The target is an archaeal Toprim domain-containing protein, or possibly one domain of it: MSLSRRKFDYILEHVKRLKELSMECPVIVEGARDEQALRAVGVEGEILKVQTAGSVVEFCEGIAARYDEVILFTDLDSAGKRIGKAVKKYLTDKGVKVDDNTAKRLMYALDTAEAENLSKRFEKACRRFRYP

The starting binder is a nanobody of 121 residues: QVQLVESGGGSVQAGGSLRLSCAASGYTYSIRLVAWFRQAPGKGDERVAVIFIGDGATNYADSVKGRFTISQDNAKNTVYLQMNSLKPEDTALYYCASRLRGLNTKEHYNWGQGTQVTVSS

Structure prediction before any mutation:
């Protein structure tokens, strides 16, 4: 099924929302390839990588000490969902506000379960609609 | 540049209620969140409640859940902490803090001066 203008506008809206939110709080991804993909779509705020810590608990403790809110942008495959659920639960229990809806909506709209593929999918959509 | 002024503190018997106010002035349209903290003698700071101004989401410390309610009146640039069923353990200096949009860490809090709450048994 071809990408409609309405669906493309929805994608643009959520890329804009992600870019704006990333200036308010850090974006959590799994690793460096995911970070590269988010930078390629124009995220300029702070990105934190789960893979840089010795454990999910250690990662989350550092976040809860510094931040009131985060954007959770882990993969939607089974491994990414397991990591995302653990991070969300730990941070929510510590009073950190977690947004995981922006990521889910973007990845579903761009038909990808992997954050690292987001930029390729977005670039293809932009070329189709001649979006600069 | 946001200034925060707390009011509503005082003395009350256990079981009583108080409402604290945190009035903001300056560039208040840029406030992302307002939080209430308390400091009891000899203890560290505890964040008792937070409200995110945009969507109104709230969070509470376990020690005050069900007894305290944080709320906002955007027309008056004021955030309230309604404290019910007060206990002597709630005795502390209460102060509010704000964080502006575009700043993402707790290091960027702007702090009020505080208002004393004393709960006698």
């Amino acid at each position: 099924m071809s990408l409609s203008r309405r669906k493309f506008d929805y994608i643009l809206e959520h890329v804009k929302r992600l870019k704006e939110l990333s200036m308010e709080c850090p974006v959590i991804v799994e690793g460096a390839r995911d970070e590269q993909a988010l930078r390629a779509v124009g995220v300029e705020g702070e990105i934190l990588k789960v893979q840089t810590a010795g454990s999910v608990v250690e990662f989350c403790e550092g976040i809860a000490a510094r931040y009131d809110e985060v954007i959770l942008f882990t993969d939607l495959d089974s491994a990414g969902k397991r990591i995302g659920k653990a991070v969300k639960k730990y941070l929510t229990d510590k009073g950190v506000k977690v947004d995981d809806n922006t990521a889910k909506r973007l990845m579903y709209a761009l038909d990808t379960a992997e954050a690292e593929n987001l930029s390729k999918r977005f670039e293809k959509a932009c070329r189709r609609f001649r979006y600069p | 540049q946001v200034q925060l002024v707390e009011s509503g503190g005082g003395s009350v018997q256990a079981g009583g209620s108080l409402r604290l106010s945190c009035a903001a002035s300056g560039y208040t349209y840029s406030i992302r969140l307002v939080a209430w903290f308390r400091q009891a003698p000899g203890k560290g700071d505890e964040r008792v409640a937070v409200i995110f101004i945009g969507d109104g989401a709230t969070n509470y410390a376990d020690s005050v859940k069900g007894r305290f309610t944080i709320s906002q009146d955007n027309a008056k640039n004021t955030v309230y902490l309604q404290m019910n069923s007060l206990k002597p353990e709630d005795t502390a200096l209460y102060y509010c803090a704000s964080r502006l949009r575009g700043l993402n860490t707790k290091e960027h809090y702007n702090w009020g001066q505080g208002t004393q709450v004393t709960v006698s048994s």

All structures and binding outcomes here are computed predictions, not assay results. Residues are numbered sequentially along each chain, not by an antibody scheme.

The nanobody starts out facing an acidic patch made of the target's Glu24 on a helix, Asp68 in a loop and Glu69 on a strand. Arginines from CDR1, CDR3 and the framework pair with these acids. CDR2 meets the target's Lys97 and Gly95, while part of CDR3 lies along target residues Ala64 to Asp68. Each variant makes one or two swaps in the binder and is compared with the current lead, the best design so far.

In CDR3, Arg99 forms salt bridges with the target's Asp68 and Glu69 and hydrogen-bonds to the backbone of Glu24. Can the Arg99Glu variant out-bind the starting design?

Result: No, it is predicted to fall far short. No reliable binding position emerges, probably because the swap removes both salt bridges and puts a negative charge among acids.

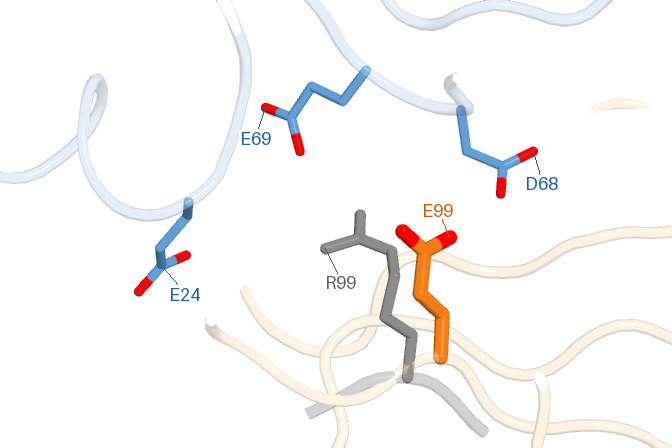
Arg99Glu beside target Glu24, Asp68 and Glu69, with the old side chain gray, the new one orange and target residues blue. Dashes in these pictures mark polar contacts in a single prediction; some don't hold up in repeat predictions, and the text doesn't count them.

Asn59 in CDR2 rests against the target's Gly95, and Leu103 in CDR3 grazes its Met23 and Glu24. Does Asn59Ser with Leu103Pro help or hurt?

Result: It hurts predicted binding. Ser59 only brushes Gly95, and Pro103 keeps no stable contact. The binder's Arg101 packing and Gly102 hydrogen bond with target Glu24 disappear, as does the bond from Asn104 to target Glu46. Proline may distort the loop, though the two swaps cannot be separated.

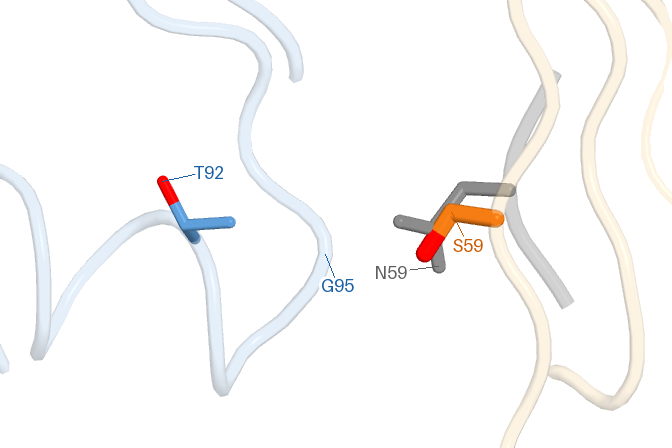
Asn59Ser with target Thr92 and Gly95.

Phe52 in CDR2 lies against the target's Asp68, Glu69 and Lys97, while Asn59 still touches Gly95. Would you keep a variant with Phe52Lys and Asn59Tyr, or drop it?

Result: Drop it; predicted binding suffers badly, and the binder cannot be placed with confidence. Losing the ring at 52 or adding bulk at 59 could each be responsible.

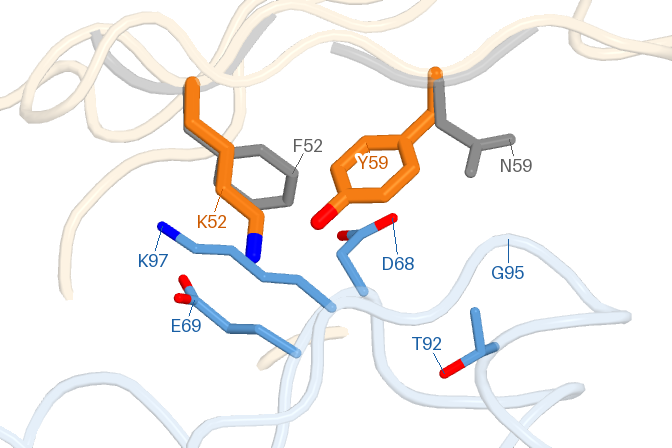
Phe52Lys and Asn59Tyr laid onto the earlier design's pose, with target Asp68, Glu69, Thr92, Gly95 and Lys97.

Ala57 in CDR2 touches the target's Lys97. What would you expect from Ala57Ser?

Result: Expect stronger binding, probably. Ser57 hydrogen-bonds to Lys97, so the likely benefit is a polar partner for the lysine at little cost in space. This variant becomes the current lead.

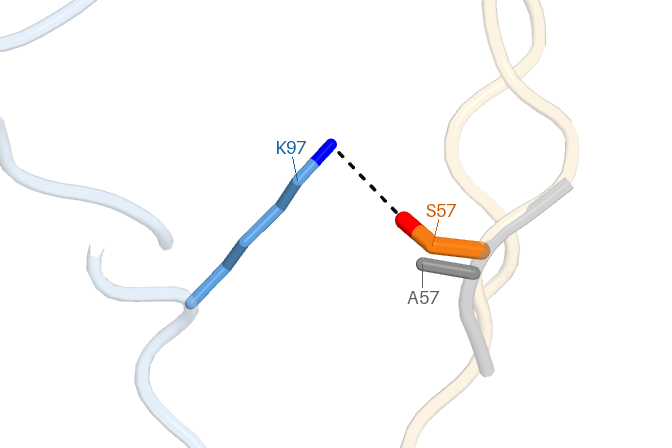
Ala57Ser with target Lys97.

Asn104 in CDR3 hydrogen-bonds to the target's Glu46. Asn104Val: keep or toss?

Result: Keep; predicted binding improves. Val104 gives up the hydrogen bond and nestles against the target's Glu24 and Cys25. Covering this surface with a small nonpolar group seems worth more than the polar link. The current lead now carries Ser57 and Val104.

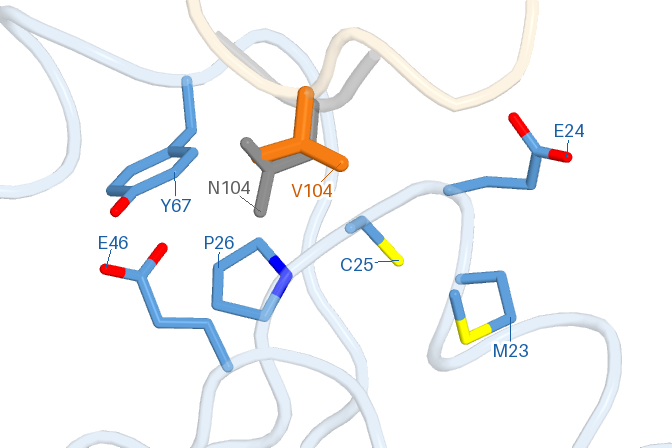
Asn104Val with target Met23, Glu24, Cys25, Pro26, Glu46 and Tyr67.

Asp55 in CDR2 forms a salt bridge with the target's Lys97, as Arg99 does with Asp68 and Glu69. Suppose someone swaps in Asp55Pro and Arg99Asn. Would that be an upgrade?

Result: No, a steep downgrade in predicted binding, with no dependable pose. Neither replacement is charged, so lost charge pairing is a plausible cause, but the share due to each is unknown.

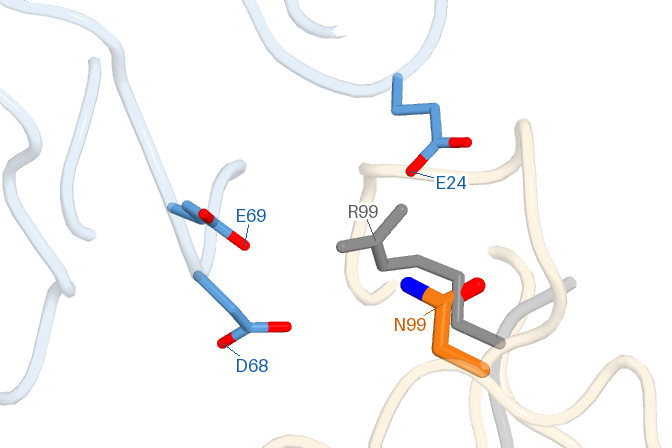
Arg99Asn with target Glu24, Asp68 and Glu69.

Arg32 in CDR1 leans on the target's Glu24 and forms a salt bridge with Glu69. Can the Arg32Gln variant out-bind the current lead?

Result: No, it is predicted to fall well short and finds no convincing fit. Glutamine is shorter and may be unable to cover Glu24 while also reaching Glu69.

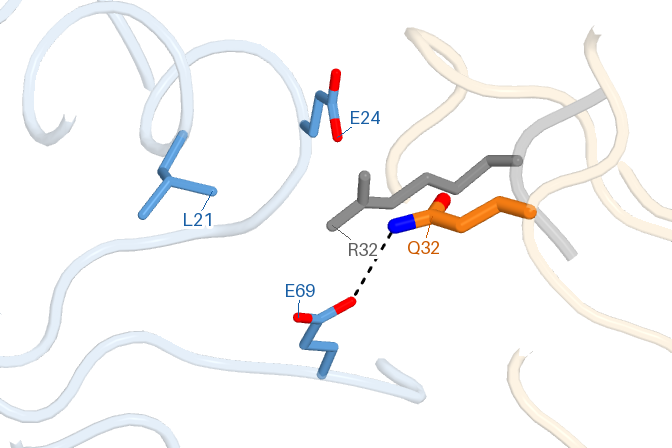
Arg32Gln with target Leu21, Glu24 and Glu69.

Phe52 still covers the target's Asp68, Glu69 and Lys97, and Gly102 in CDR3 hydrogen-bonds to Glu24 through its backbone. Does Phe52Val with Gly102Asp help or hurt?

Result: It hurts predicted binding greatly, leaving the pose uncertain. Valine offers less surface than phenylalanine, and aspartate brings a negative charge toward Glu24. Either could account for the loss.

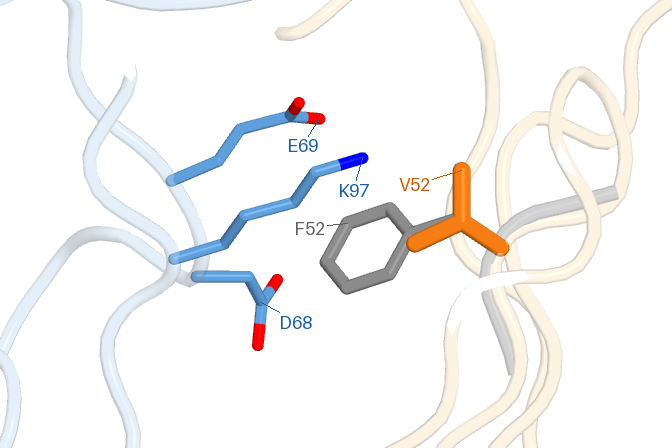
Phe52Val laid onto the earlier design's pose, with target Asp68, Glu69 and Lys97.

The ring of Phe52 touches two target acids, Asp68 and Glu69, and one base, Lys97. Would you keep the Phe52Arg variant or drop it?

Result: Drop it; predicted binding suffers heavily. Arg52 forms salt bridges with both acids and hydrogen-bonds to the Asp68 backbone, but it also presses against the like-charged Lys97. Asp68 loses its salt bridge with the binder's Arg47 and its packing with Tyr109. A neutral ring apparently suits this mixture of charges better.

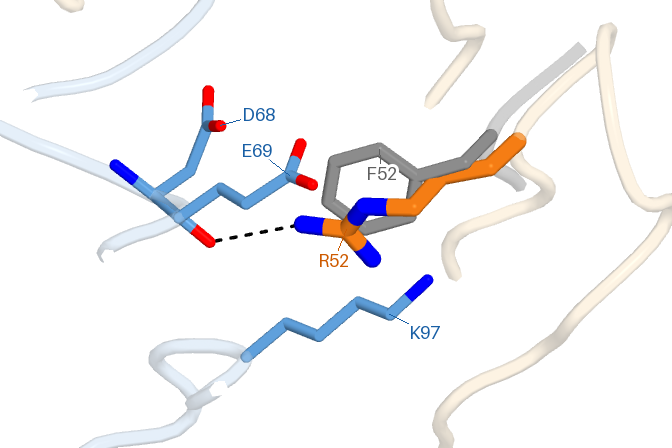
Phe52Arg with target Asp68, Glu69 and Lys97.

Lys106 in CDR3 stretches along the target's Arg66, Tyr67 and Asp68. It hydrogen-bonds to the backbone of Ala64, and its own backbone bonds to that of Arg66. What would you expect from Lys106Ser?

Result: Expect much weaker binding, most likely. Ser106 keeps the backbone pairing and adds hydrogen bonds to the Ala65 and Arg66 backbones, but the packing is gone. The binder's Arg47 also shifts from target Gly95 to Ala64. New hydrogen bonds seem a poor substitute for the long side chain.

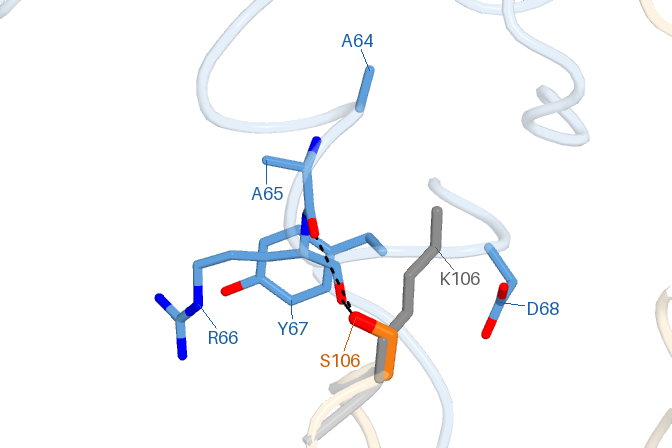
Lys106Ser with target Ala64, Ala65, Arg66, Tyr67 and Asp68.

Ser57 hydrogen-bonds to the target's Lys97, and Thr105 in CDR3 sits against its Tyr67. Ser57Tyr with Thr105Gly: keep or toss?

Result: Keep; predicted binding improves. Tyr57 lies against Lys97, while Gly105 only skims Arg66 and Tyr67. The binder's Arg99 regains its bond to the Glu24 backbone, though Arg47 and Phe52 lose contacts with Asp68. The ring may suit the lysine, or glycine may relax the loop; neither swap is tried alone. The current lead now carries Tyr57, Val104 and Gly105.

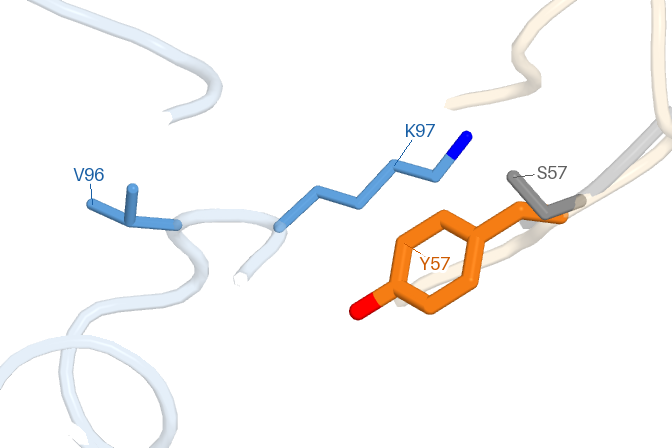
Ser57Tyr with target Val96 and Lys97.

Tyr57 now rests on the target's Lys97. Would swapping in Tyr57Trp be an upgrade?

Result: No, the prediction is more of a wash. Trp57 also rests on Lys97, and the binder's Phe52 touches Asp68 again. Either aromatic side chain seems to serve, and the current lead keeps Tyr57.

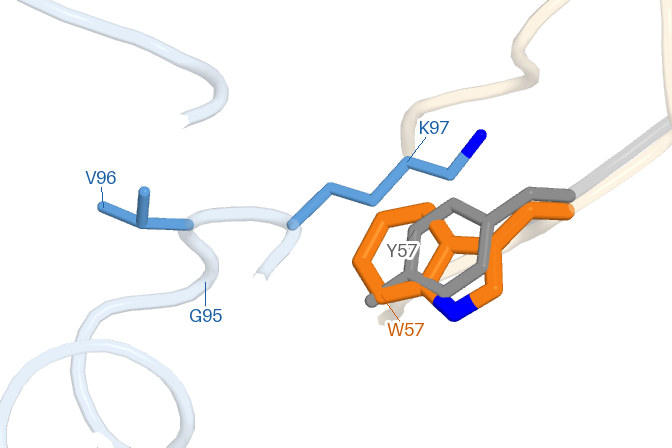
Tyr57Trp with target Gly95, Val96 and Lys97.

Arg99 pairs with the target's Asp68 and Glu69 and bonds to the Glu24 backbone, while the Gly102 backbone also bonds to Glu24. Can a variant with Arg99Tyr and Gly102Ser out-bind the current lead?

Result: No, it is predicted to fall far behind, without a trustworthy pose. As in the other swaps at 99, the positive charge is lost, although replacing the flexible glycine may contribute too.

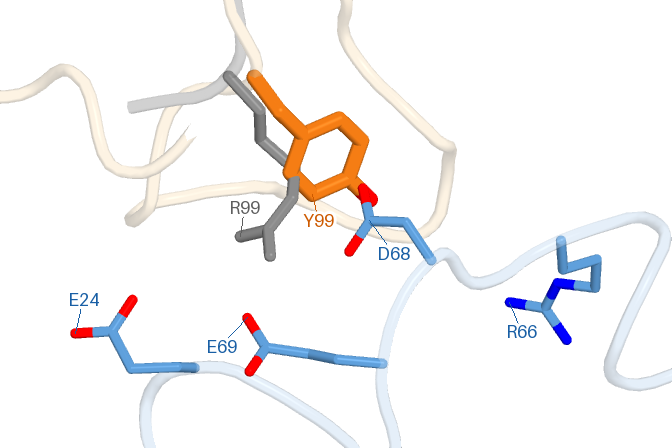
Arg99Tyr laid onto the earlier design's pose, with target Glu24, Arg66, Asp68 and Glu69.

Tyr57 remains against the target's Lys97. Does Tyr57Leu help or hurt?

Result: It hurts predicted binding sharply. Leu57 still packs against Lys97, so the contacts alone do not explain the drop. An aromatic face can attract a lysine's charge, and serine can hydrogen-bond to it; leucine's inability to do either may matter.

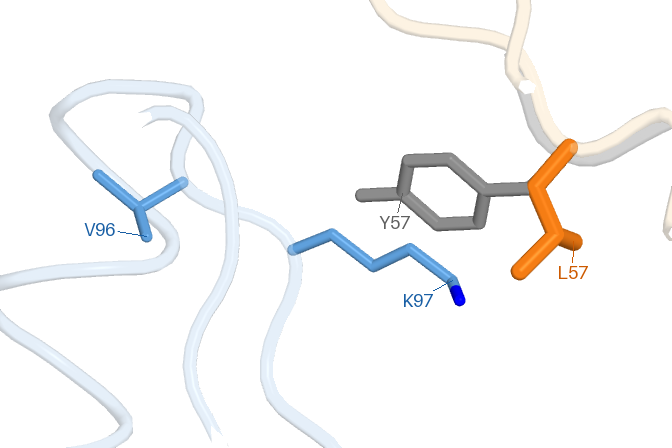
Tyr57Leu with target Val96 and Lys97.

Arg32 touches the target's Glu24, pairs with Glu69 and sits near the like-charged Lys97. Would you keep the Arg32Tyr variant or drop it?

Result: Either way; predicted binding hardly shifts. Tyr32 still covers Glu24 and hydrogen-bonds to Glu69, without a charge to repel Lys97. The binder's Arg99 trades its salt bridges with Asp68 and Glu69 for one with Glu24, while Arg47 and Phe52 regain contacts with Asp68. Set beside glutamine, this suggests that size and reach matter more than charge at 32. The current lead keeps Arg32.

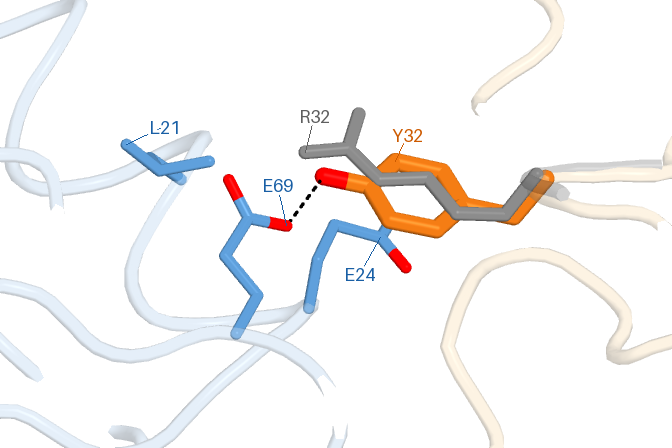
Arg32Tyr with target Leu21, Glu24 and Glu69.

The best design overall carries Ala57Tyr, Asn104Val and Thr105Gly. It is predicted to bind far better than the start, with a confidently modelled interface: QVQLVESGGGSVQAGGSLRLSCAASGYTYSIRLVAWFRQAPGKGDERVAVIFIGDGYTNYADSVKGRFTISQDNAKNTVYLQMNSLKPEDTALYYCASRLRGLVGKEHYNWGQGTQVTVSS

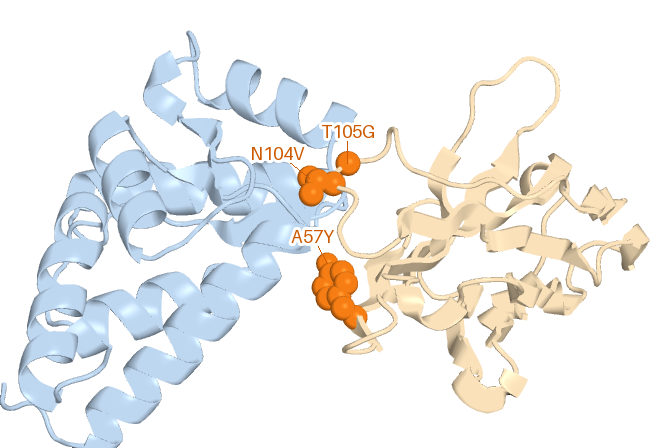
The whole final complex, with the target pale blue, the binder pale orange and the side chains that differ from the start as orange spheres.

For this target, the predictions favor arginine at binder position 99, facing the acidic patch, and a large side chain at 32, arginine or tyrosine, that spans target Glu24 and Glu69. They favor phenylalanine at 52, where target acids meet Lys97, and tyrosine or tryptophan at 57, against that lysine. In CDR3, they favor valine at 104 against target Glu24, Cys25 and Tyr67, and the long lysine at 106 along Arg66 to Asp68. The binder's Asp55 and Gly102 are sensible to retain and Gly105 is accommodated, though none is changed alone.

The predictions argue against an acid at 99, glutamine at 32, a positive charge at 52, leucine at 57 and a short side chain at 106. New salt bridges or hydrogen bonds offer no assurance of better modelled binding when they displace existing contacts.